The target was an HPP family protein from Alcanivoracaceae.

Target sequence: MKRIPAISALMTPFPWHLEASGTVAQARTLMMRQGIHHLPVTDSEHQVIGLVTLAALPDTPDALVDWVETVPCVDAHMRADQVLEMMAESHQSVVVIVHHDRLAGIFTWTDVCERFADHLREPFLPPDGDDAA

Starting nanobody (VHH) binder, numbered sequentially along the chain: QVQLQESGGGLVQAGGSLRLSCAASGTILSIYTAGWYRQAPGKEREFVATIFRDGDAIYADSVKGRFTISRDNAKNTVYLQMNSLKPEDTAVYYCAVDAEEAEDKVAFAPYWGQGTQVTVSS

Backbone model:
């Protein structure tokens, strides 16, 4: 039957996120504390504005909104293969997943790598399987 | 501190129905998004459904038309009505929310429940 899921099935759901009224210091502290590299940013109505990347955020007292990067947003119902093709063709390492412009999740090259590694390990087992432990 | 408590799981015959509940308690200011995920033995956790604050919802293709997610914002409770259950639906079902933190009002944090077992026999 259907084997190609919507991106909502593969994305990282419920990502940490910050309102645009925050500061760069708050974003840096949160990202470092939680070990995350990309942080979605929303307005006061929870519409996605973009995201910030930890490596790109300087130690500054600036408002967060001045540092938000525009990134591709795709709808949660979009087929995952189409999202992967778009990311590959446009060299995008992160996309924000939305539903009616509201944050639903995030999908990164890390997610792709993890999913593919798990695919290679599936119990469709190797012939000898003796080093699976 | 936020706590999520799932209930309503159990053993049911194929074709049957179950209703899962997830009650959120603790020091949350607001819940923006809530959802259900499931994990079968030896598999990755998979998306089932998400519901937004206004009641708009997203479903995995495998459950669309059979499962309905809903929420009662006054009770901070999320529900999953599961109809026409199949053996393939057997899994531990986890509730999740993102919630505005009382300590850091601009930050929204994910919270996950401990899960409830659903077993569908053929």
């Amino acid at each position: 039957m259907k084997r190609i899921p919507a991106i909502s099935a593969l994305m990282t759901p419920f990502p940490w996120h910050l309102e645009a009224s925050g500061t760069v210091a708050q974003a840096r502290t949160l990202m470092m504390r939680q070990g995350i590299h990309h942080l979605p940013v929303t307005d006061s109505e929870h519409q996605v504005i973009g995201l910030v990347t930890l490596a790109a955020l300087p130690d500054t007292p600036d408002a967060l909104v001045d540092w938000v990067e525009t990134v591709p947003c795709v709808d949660a119902h979009m087929r995952a293969d189409q999202v992967l093709e778009m990311m590959a063709e446009s060299h995008q390492s992160v996309v924000v997943i939305v539903h009616h412009d509201r944050l639903a999740g995030i999908f990164t090259w890390t997610d792709v790598c993890e999913r593919f590694a798990d695919h290679l390990r599936e119990p469709f087992l190797p012939p000898d399987g003796d080093d699976a432990a | 501190q936020v706590q999520l408590q799932e209930s309503g799981g159990g053993l049911v015959q194929a074709g049957g129905s179950l209703r899962l509940s997830c009650a959120a308690s603790g020091t949350i200011l607001s819940i923006y998004t809530a959802g259900w995920y499931r994990q079968a033995p030896g598999k990755e956790r998979e998306f089932v459904a998400t519901i937004f604050r206004d009641g708009d919802a997203i479903y995995a293709d495998s459950v669309k038309g059979r499962f309905t997610i809903s929420r009662d914002n006054a009770k901070n409770t999320v529900y999953l009505q599961m109809n026409s259950l199949k053996p393939e639906d057997t899994a531990v079902y986890y509730c999740a929310v993102d919630a505005e933190e009382a300590e850091d009002k601009v930050a929204f944090a994910p919270y996950w429940g401990q899960g409830t077992q659903v077993t569908v026999s053929s």

All structures were computed, and the effect of each mutation was inferred from a model's assessment of the interface rather than measured.

## Variant 1: D54E

D54E left the binder on par with the reference, initially the starting design, in predicted binding. In CDR2, D54 formed a salt bridge with target R102. The longer glutamate preserved that bridge and also packed against the arginine, while binder D56 lost its hydrogen bond to target H99. Extra reach apparently offered no net advantage, and D54 was retained.

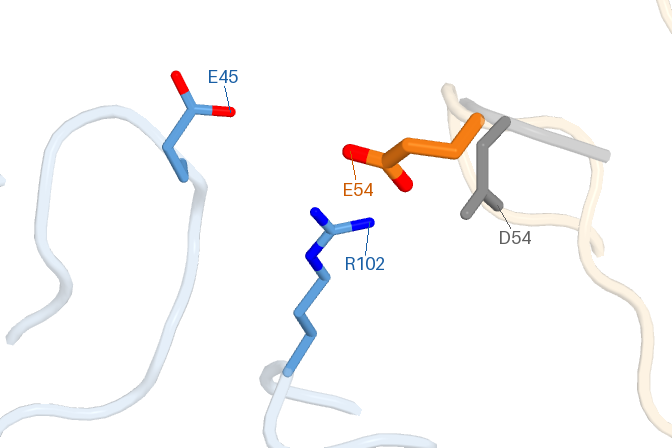
D54E is shown near target E45 and R102, with the old side chain gray, the new one orange and target residues blue. Dashes in these pictures mark polar contacts in a single prediction; the text goes by what most predictions agree on, which may be fewer bonds.

## Variant 2: A57H+A96K

The A57H+A96K variant was predicted to be a weaker binder than the reference. In CDR2, H57 only grazed target H99, where alanine had made no steady contact. In CDR3, K96 kept alanine's packing on target F14 and reached P13, hydrogen-bonding to its backbone. Binder T50 gained contact with F14, but Y37 and P110 lost theirs. A long, charged side chain may have disturbed this hydrophobic cluster, although neither mutation was tested alone.

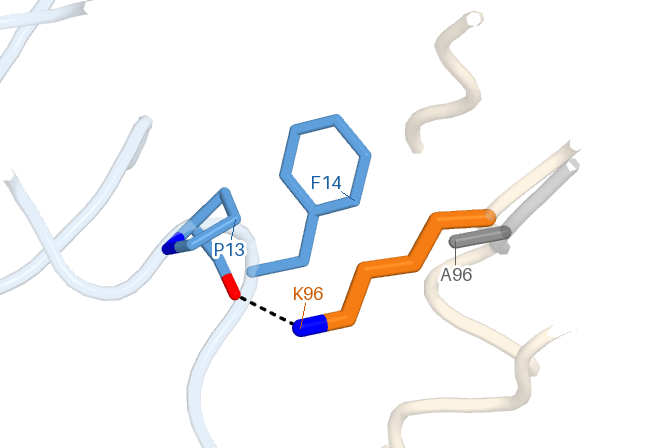
A96K is shown with target P13 and F14.

## Variant 3: T50F+F108E

The sequence containing T50F+F108E bound the target more loosely in the model. In CDR2, T50 had merely brushed target F14, whereas F50 packed against M11, P13 and F14. In CDR3, F108 had lain against target H17, E19 and H46 and shared a backbone hydrogen bond with H17; glutamate kept only the H17 packing. Binder D98 also lost contact with F14. Replacing a ring with an acid near target E19 plausibly outweighed any gain, but the two effects could not be separated.

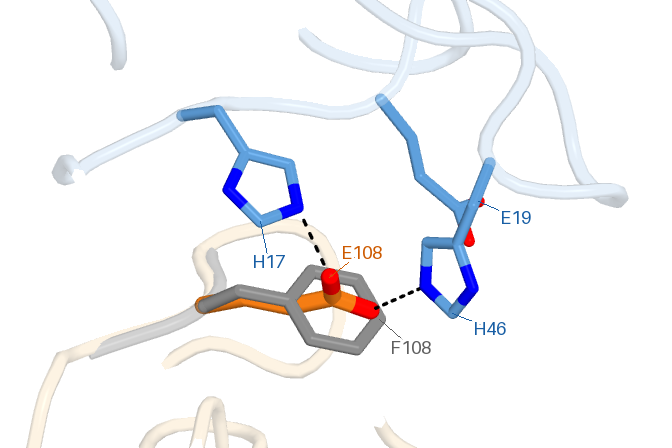
F108E is shown with target H17, E19 and H46.

## Variant 4: F52I

For target binding, F52I presumably made the binder inferior to the reference. The CDR2 phenylalanine had rested on target strand residues H99, R102 and A104. Isoleucine no longer reached A104, and binder D56 lost its hydrogen bond to H99. A flat aromatic ring probably suited this surface better than a branched aliphatic group, since histidine and arginine both offer planar faces for packing.

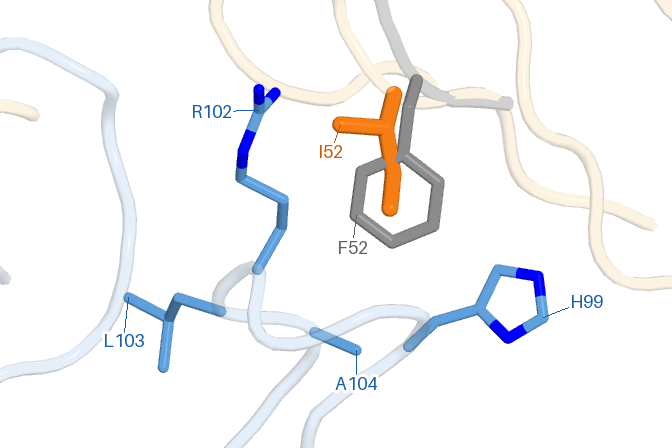
F52I is shown with target H99, R102, L103 and A104.

## Variant 5: A96S

The A96S variant was a weaker binder than the reference, according to the prediction. Serine still touched target F14, as alanine had, but framework W112 lost its contact with that ring, while binder E101 gained one with target W16. A hydroxyl group may be costly in such nonpolar surroundings, because it sheds water without necessarily finding a new partner.

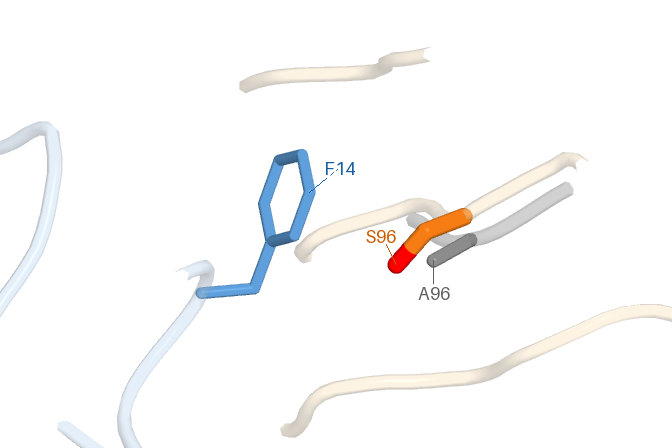
A96S is shown with target F14.

## Variant 6: G35H

The sequence containing G35H was predicted to bind far more loosely than the reference. G35, in CDR1, had made only glancing contact with target F14. With histidine there, the model could not place the binder reliably, so no new contacts could be read. Glycine's lack of a side chain probably left room for the target ring, and its sparse contacts need not have meant vacant space.

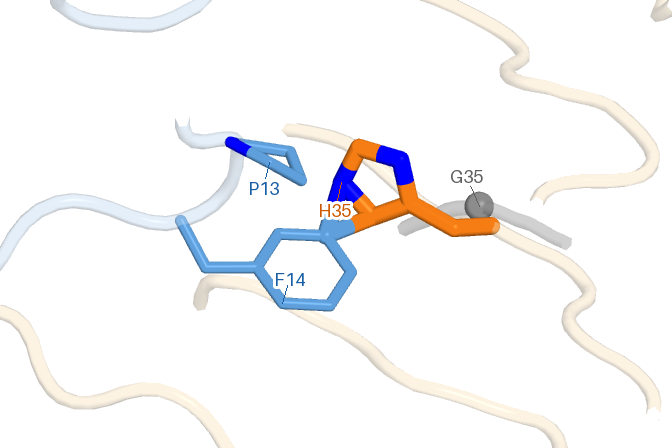
G35H is shown with target P13 and F14.

## Variant 7: A107F

A107F made the binder inferior to the reference in predicted binding. This CDR3 alanine had lightly touched target H17, L18 and L30, and phenylalanine packed against W16, L18 and L30. The contacts did not explain the decline, since a hydrophobic group had met hydrophobic partners. Added packing alone was thus a poor guide, and A107 was retained.

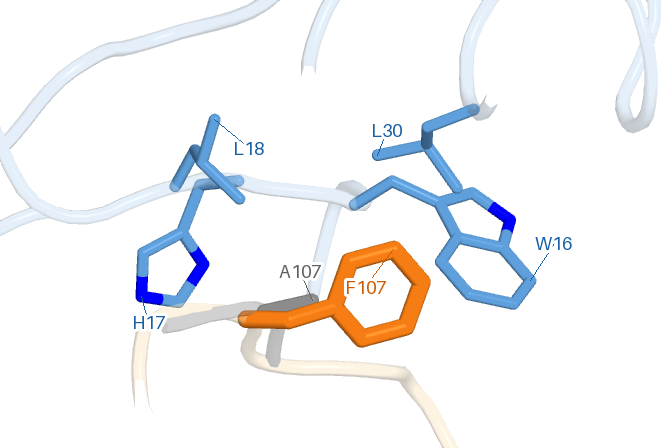
A107F is shown with target W16, H17, L18 and L30.

## Variant 8: D56F+V97L

The D56F+V97L variant was computed to be a much weaker binder than the reference. In CDR2, D56 had hydrogen-bonded to target H99 and H100, which a phenylalanine side chain cannot do in the same way. In CDR3, V97 had scarcely reached target F14. The variant yielded no dependable binding arrangement, so lost polar contacts, crowding by leucine, or both could have been responsible.

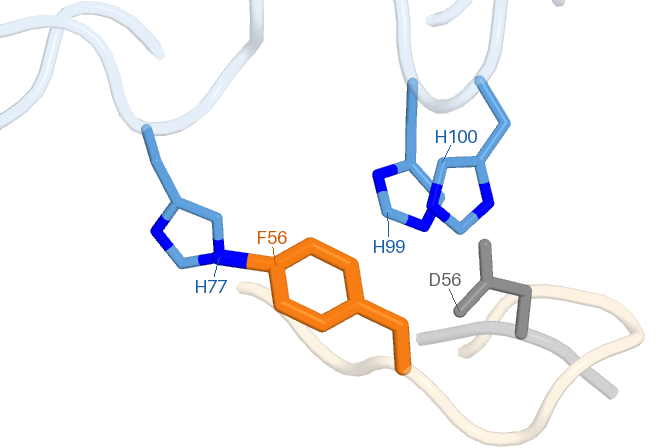
D56F is shown with target H77, H99 and H100.

## Variant 9: D56H+A109I

The sequence containing D56H+A109I bound much more loosely in the prediction. H56 rested against target H100 but reproduced neither of aspartate's hydrogen bonds. In CDR3, I109 packed on target W16 as alanine had, while binder V106 lost contact with target L18. Both variants replacing D56 had fared badly, suggesting that an acid suited the target histidines, but each carried a second mutation that could have contributed.

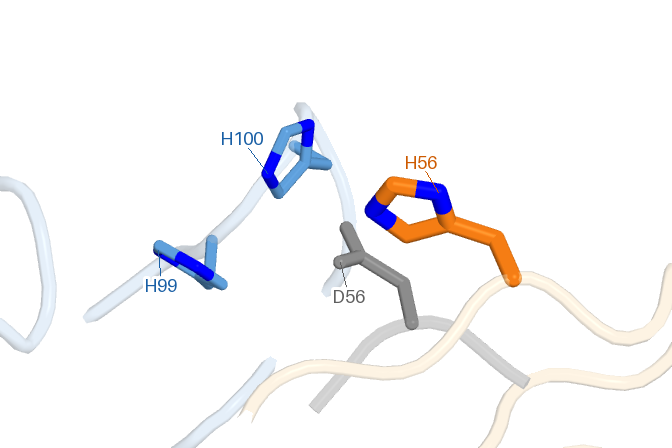
D56H is shown with target H99 and H100.

## Variant 10: F108W

F108W made the binder superior to the reference in predicted binding. Tryptophan preserved the backbone hydrogen bond to target H17 and the packing on H17 and H46, and it hydrogen-bonded to E19, which phenylalanine had only touched. Binder D98 gained a hydrogen bond to target H46, although I58 and W112 lost contact with target H77 and F14, respectively. The indole probably suited this site by combining a broad aromatic face with an NH donor. F108W was carried forward as the new reference.

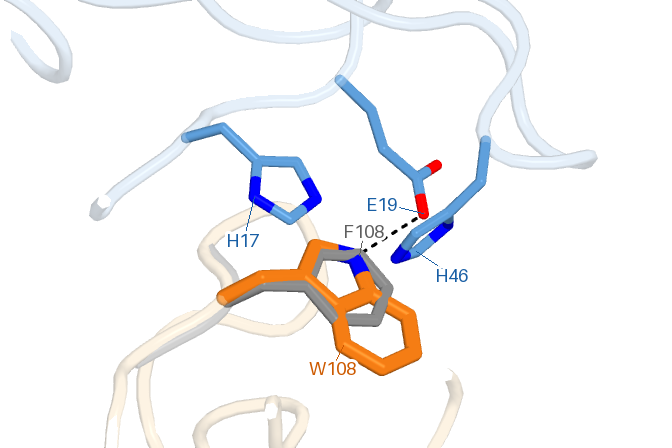
F108W is shown with target H17, E19 and H46.

## Variant 11: D54T

The D54T variant was about the same as the new reference in modelled binding. Threonine exchanged the salt bridge with target R102 for simple packing, while binder D56 and I58 gained packing on target H99 and H77, respectively. Together with D54E, this suggested that the position was tolerant and its salt bridge dispensable. The reference kept D54.

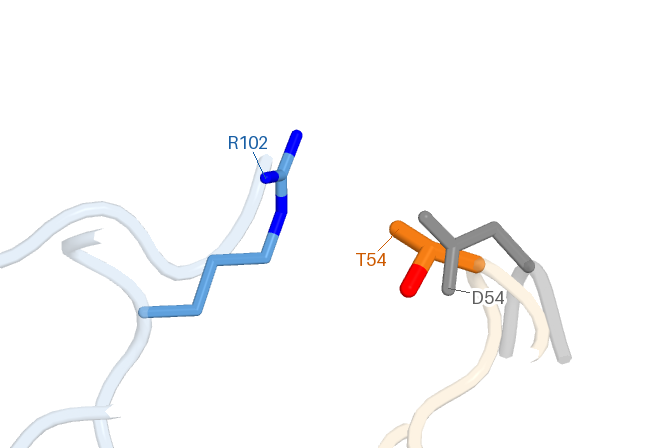
D54T is shown with target R102.

## Variant 12: W108D

The sequence containing W108D was expected to bind far more loosely than the reference. Aspartate still touched and hydrogen-bonded to target H17, but it lost tryptophan's packing on H46 and put a negative charge beside E19. The binder shifted on the target, and its D104 and V106 lost hydrogen bonds to target Q26 and the E19 backbone, respectively. Charge repulsion and loss of the ring were likely causes, consistent with the variant containing F108E.

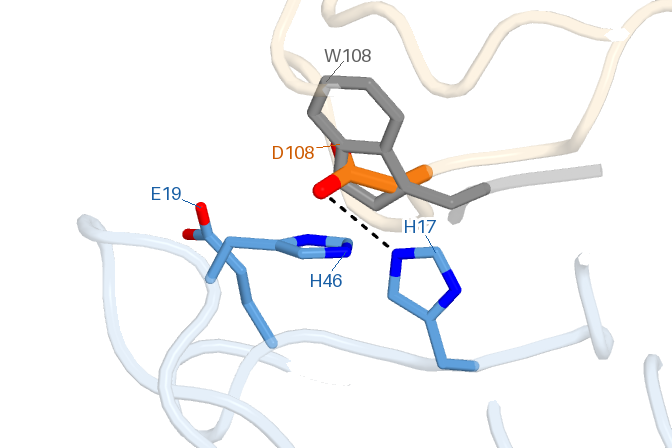
W108D is shown with target H17, E19 and H46.

## Variant 13: Y32W+F52L

Y32W+F52L presumably made the binder inferior to the reference, judging by its computed binding. In CDR1, Y32 had packed on target H46 and hydrogen-bonded to the backbone of E45. Tryptophan lost that bond but packed against E45, H46 and R102. Leucine at position 52 kept none of phenylalanine's steady contacts with target H99, R102 and A104. This echoed F52I and again pointed to the value of the ring, though Y32W may also have contributed.

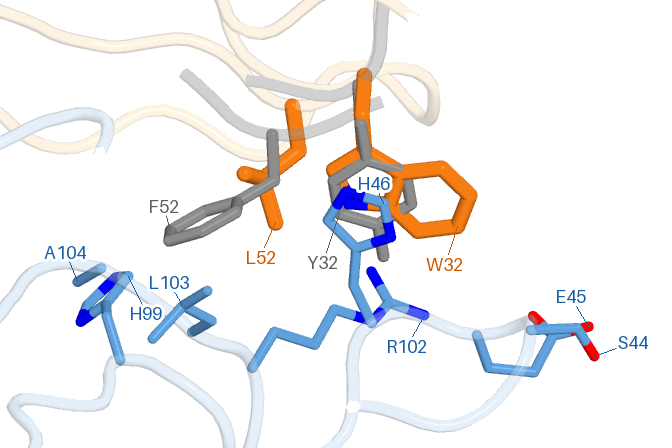
Y32W+F52L is shown with target residues including E45, H46, H99, R102 and A104.

## Variant 14: Y32N+A107V

The Y32N+A107V variant was little different from the reference in predicted binding. N32 kept tyrosine's contact with target H46 but lost the bond to the E45 backbone. V107 packed on target W16, L18 and L30, where alanine had made only light contact. Binder R53 gained packing and a hydrogen bond with H46, and the hydrogen bond from binder D98 moved from H46 to target H17. The mutations may have been individually neutral or mutually compensating, and neither was kept.

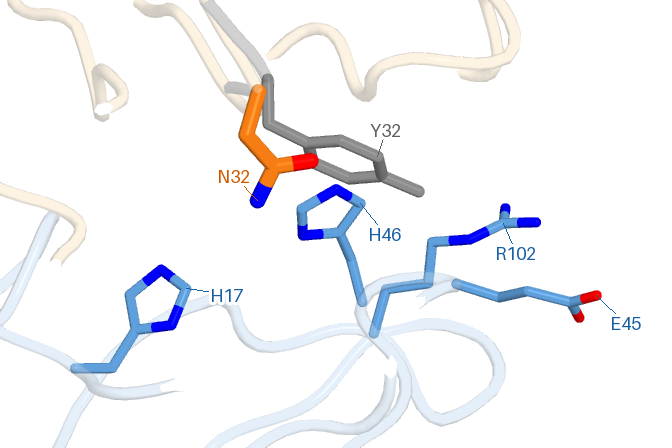
Y32N is shown with target H17, E45, H46 and R102.

## Variant 15: T33L+A57P

The sequence containing T33L+A57P was predicted to bind more tightly than the reference. In CDR1, leucine kept threonine's contact with target F14 and extended to A104. Neighboring Y32 gained packing on target H17 and L103 and a hydrogen bond to the L103 backbone, while binder D98 lost its bond to target H46. P57 made no steady contact, whereas alanine had grazed target H99. Leucine may have filled a hydrophobic gap, and proline may have stiffened CDR2, but neither effect was isolated. Both mutations were carried forward.

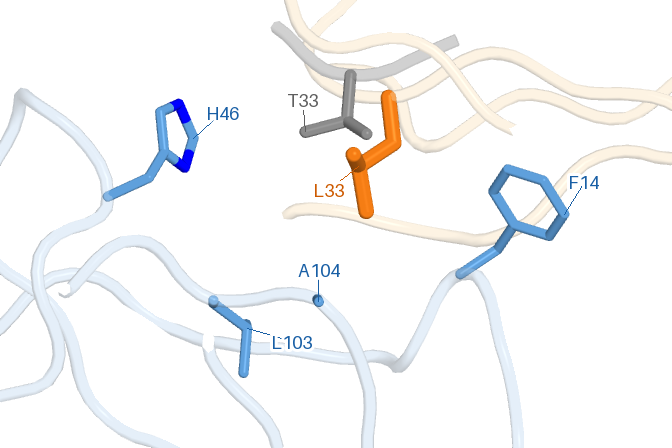
T33L is shown with target F14, H46, L103 and A104.

## The resulting design

The best design combined T33L, A57P and F108W. Its interface was modelled with confidence, and its predicted binding was far better than that of the starting nanobody.

Final sequence: QVQLQESGGGLVQAGGSLRLSCAASGTILSIYLAGWYRQAPGKEREFVATIFRDGDPIYADSVKGRFTISRDNAKNTVYLQMNSLKPEDTAVYYCAVDAEEAEDKVAWAPYWGQGTQVTVSS

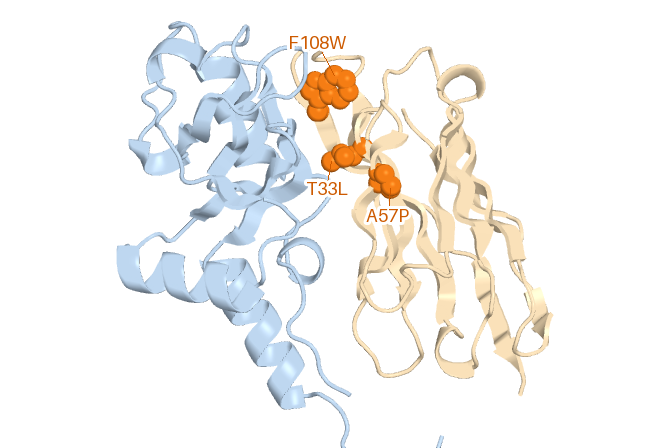
The whole final complex is shown with the target pale blue, the binder pale orange and side chains that differ from the start as orange spheres.

The predictions favored a close, largely nonpolar enclosure for the target loop bearing P13, F14 and W16, supplied by binder residues including L33, Y37, A96, A109, P110 and W112. Leucine suited position 33, at least alongside P57, while glycine at 35 and alanine at 96 were best left in place. Along target H17 to E19, binder V106 and W108 provided backbone hydrogen bonds, and position 108 favored a large aromatic side chain able to donate a hydrogen bond to E19.

At the target surface formed by H99, H100 and R102, the predictions favored an aromatic ring at binder position 52 and, less certainly, aspartate at 56, whereas position 54 accepted aspartate, glutamate or threonine. They argued against bulk at 35, polar or charged groups at 96, an aliphatic replacement at 52, phenylalanine at 107 and, especially, an acid at 108 beside target E19.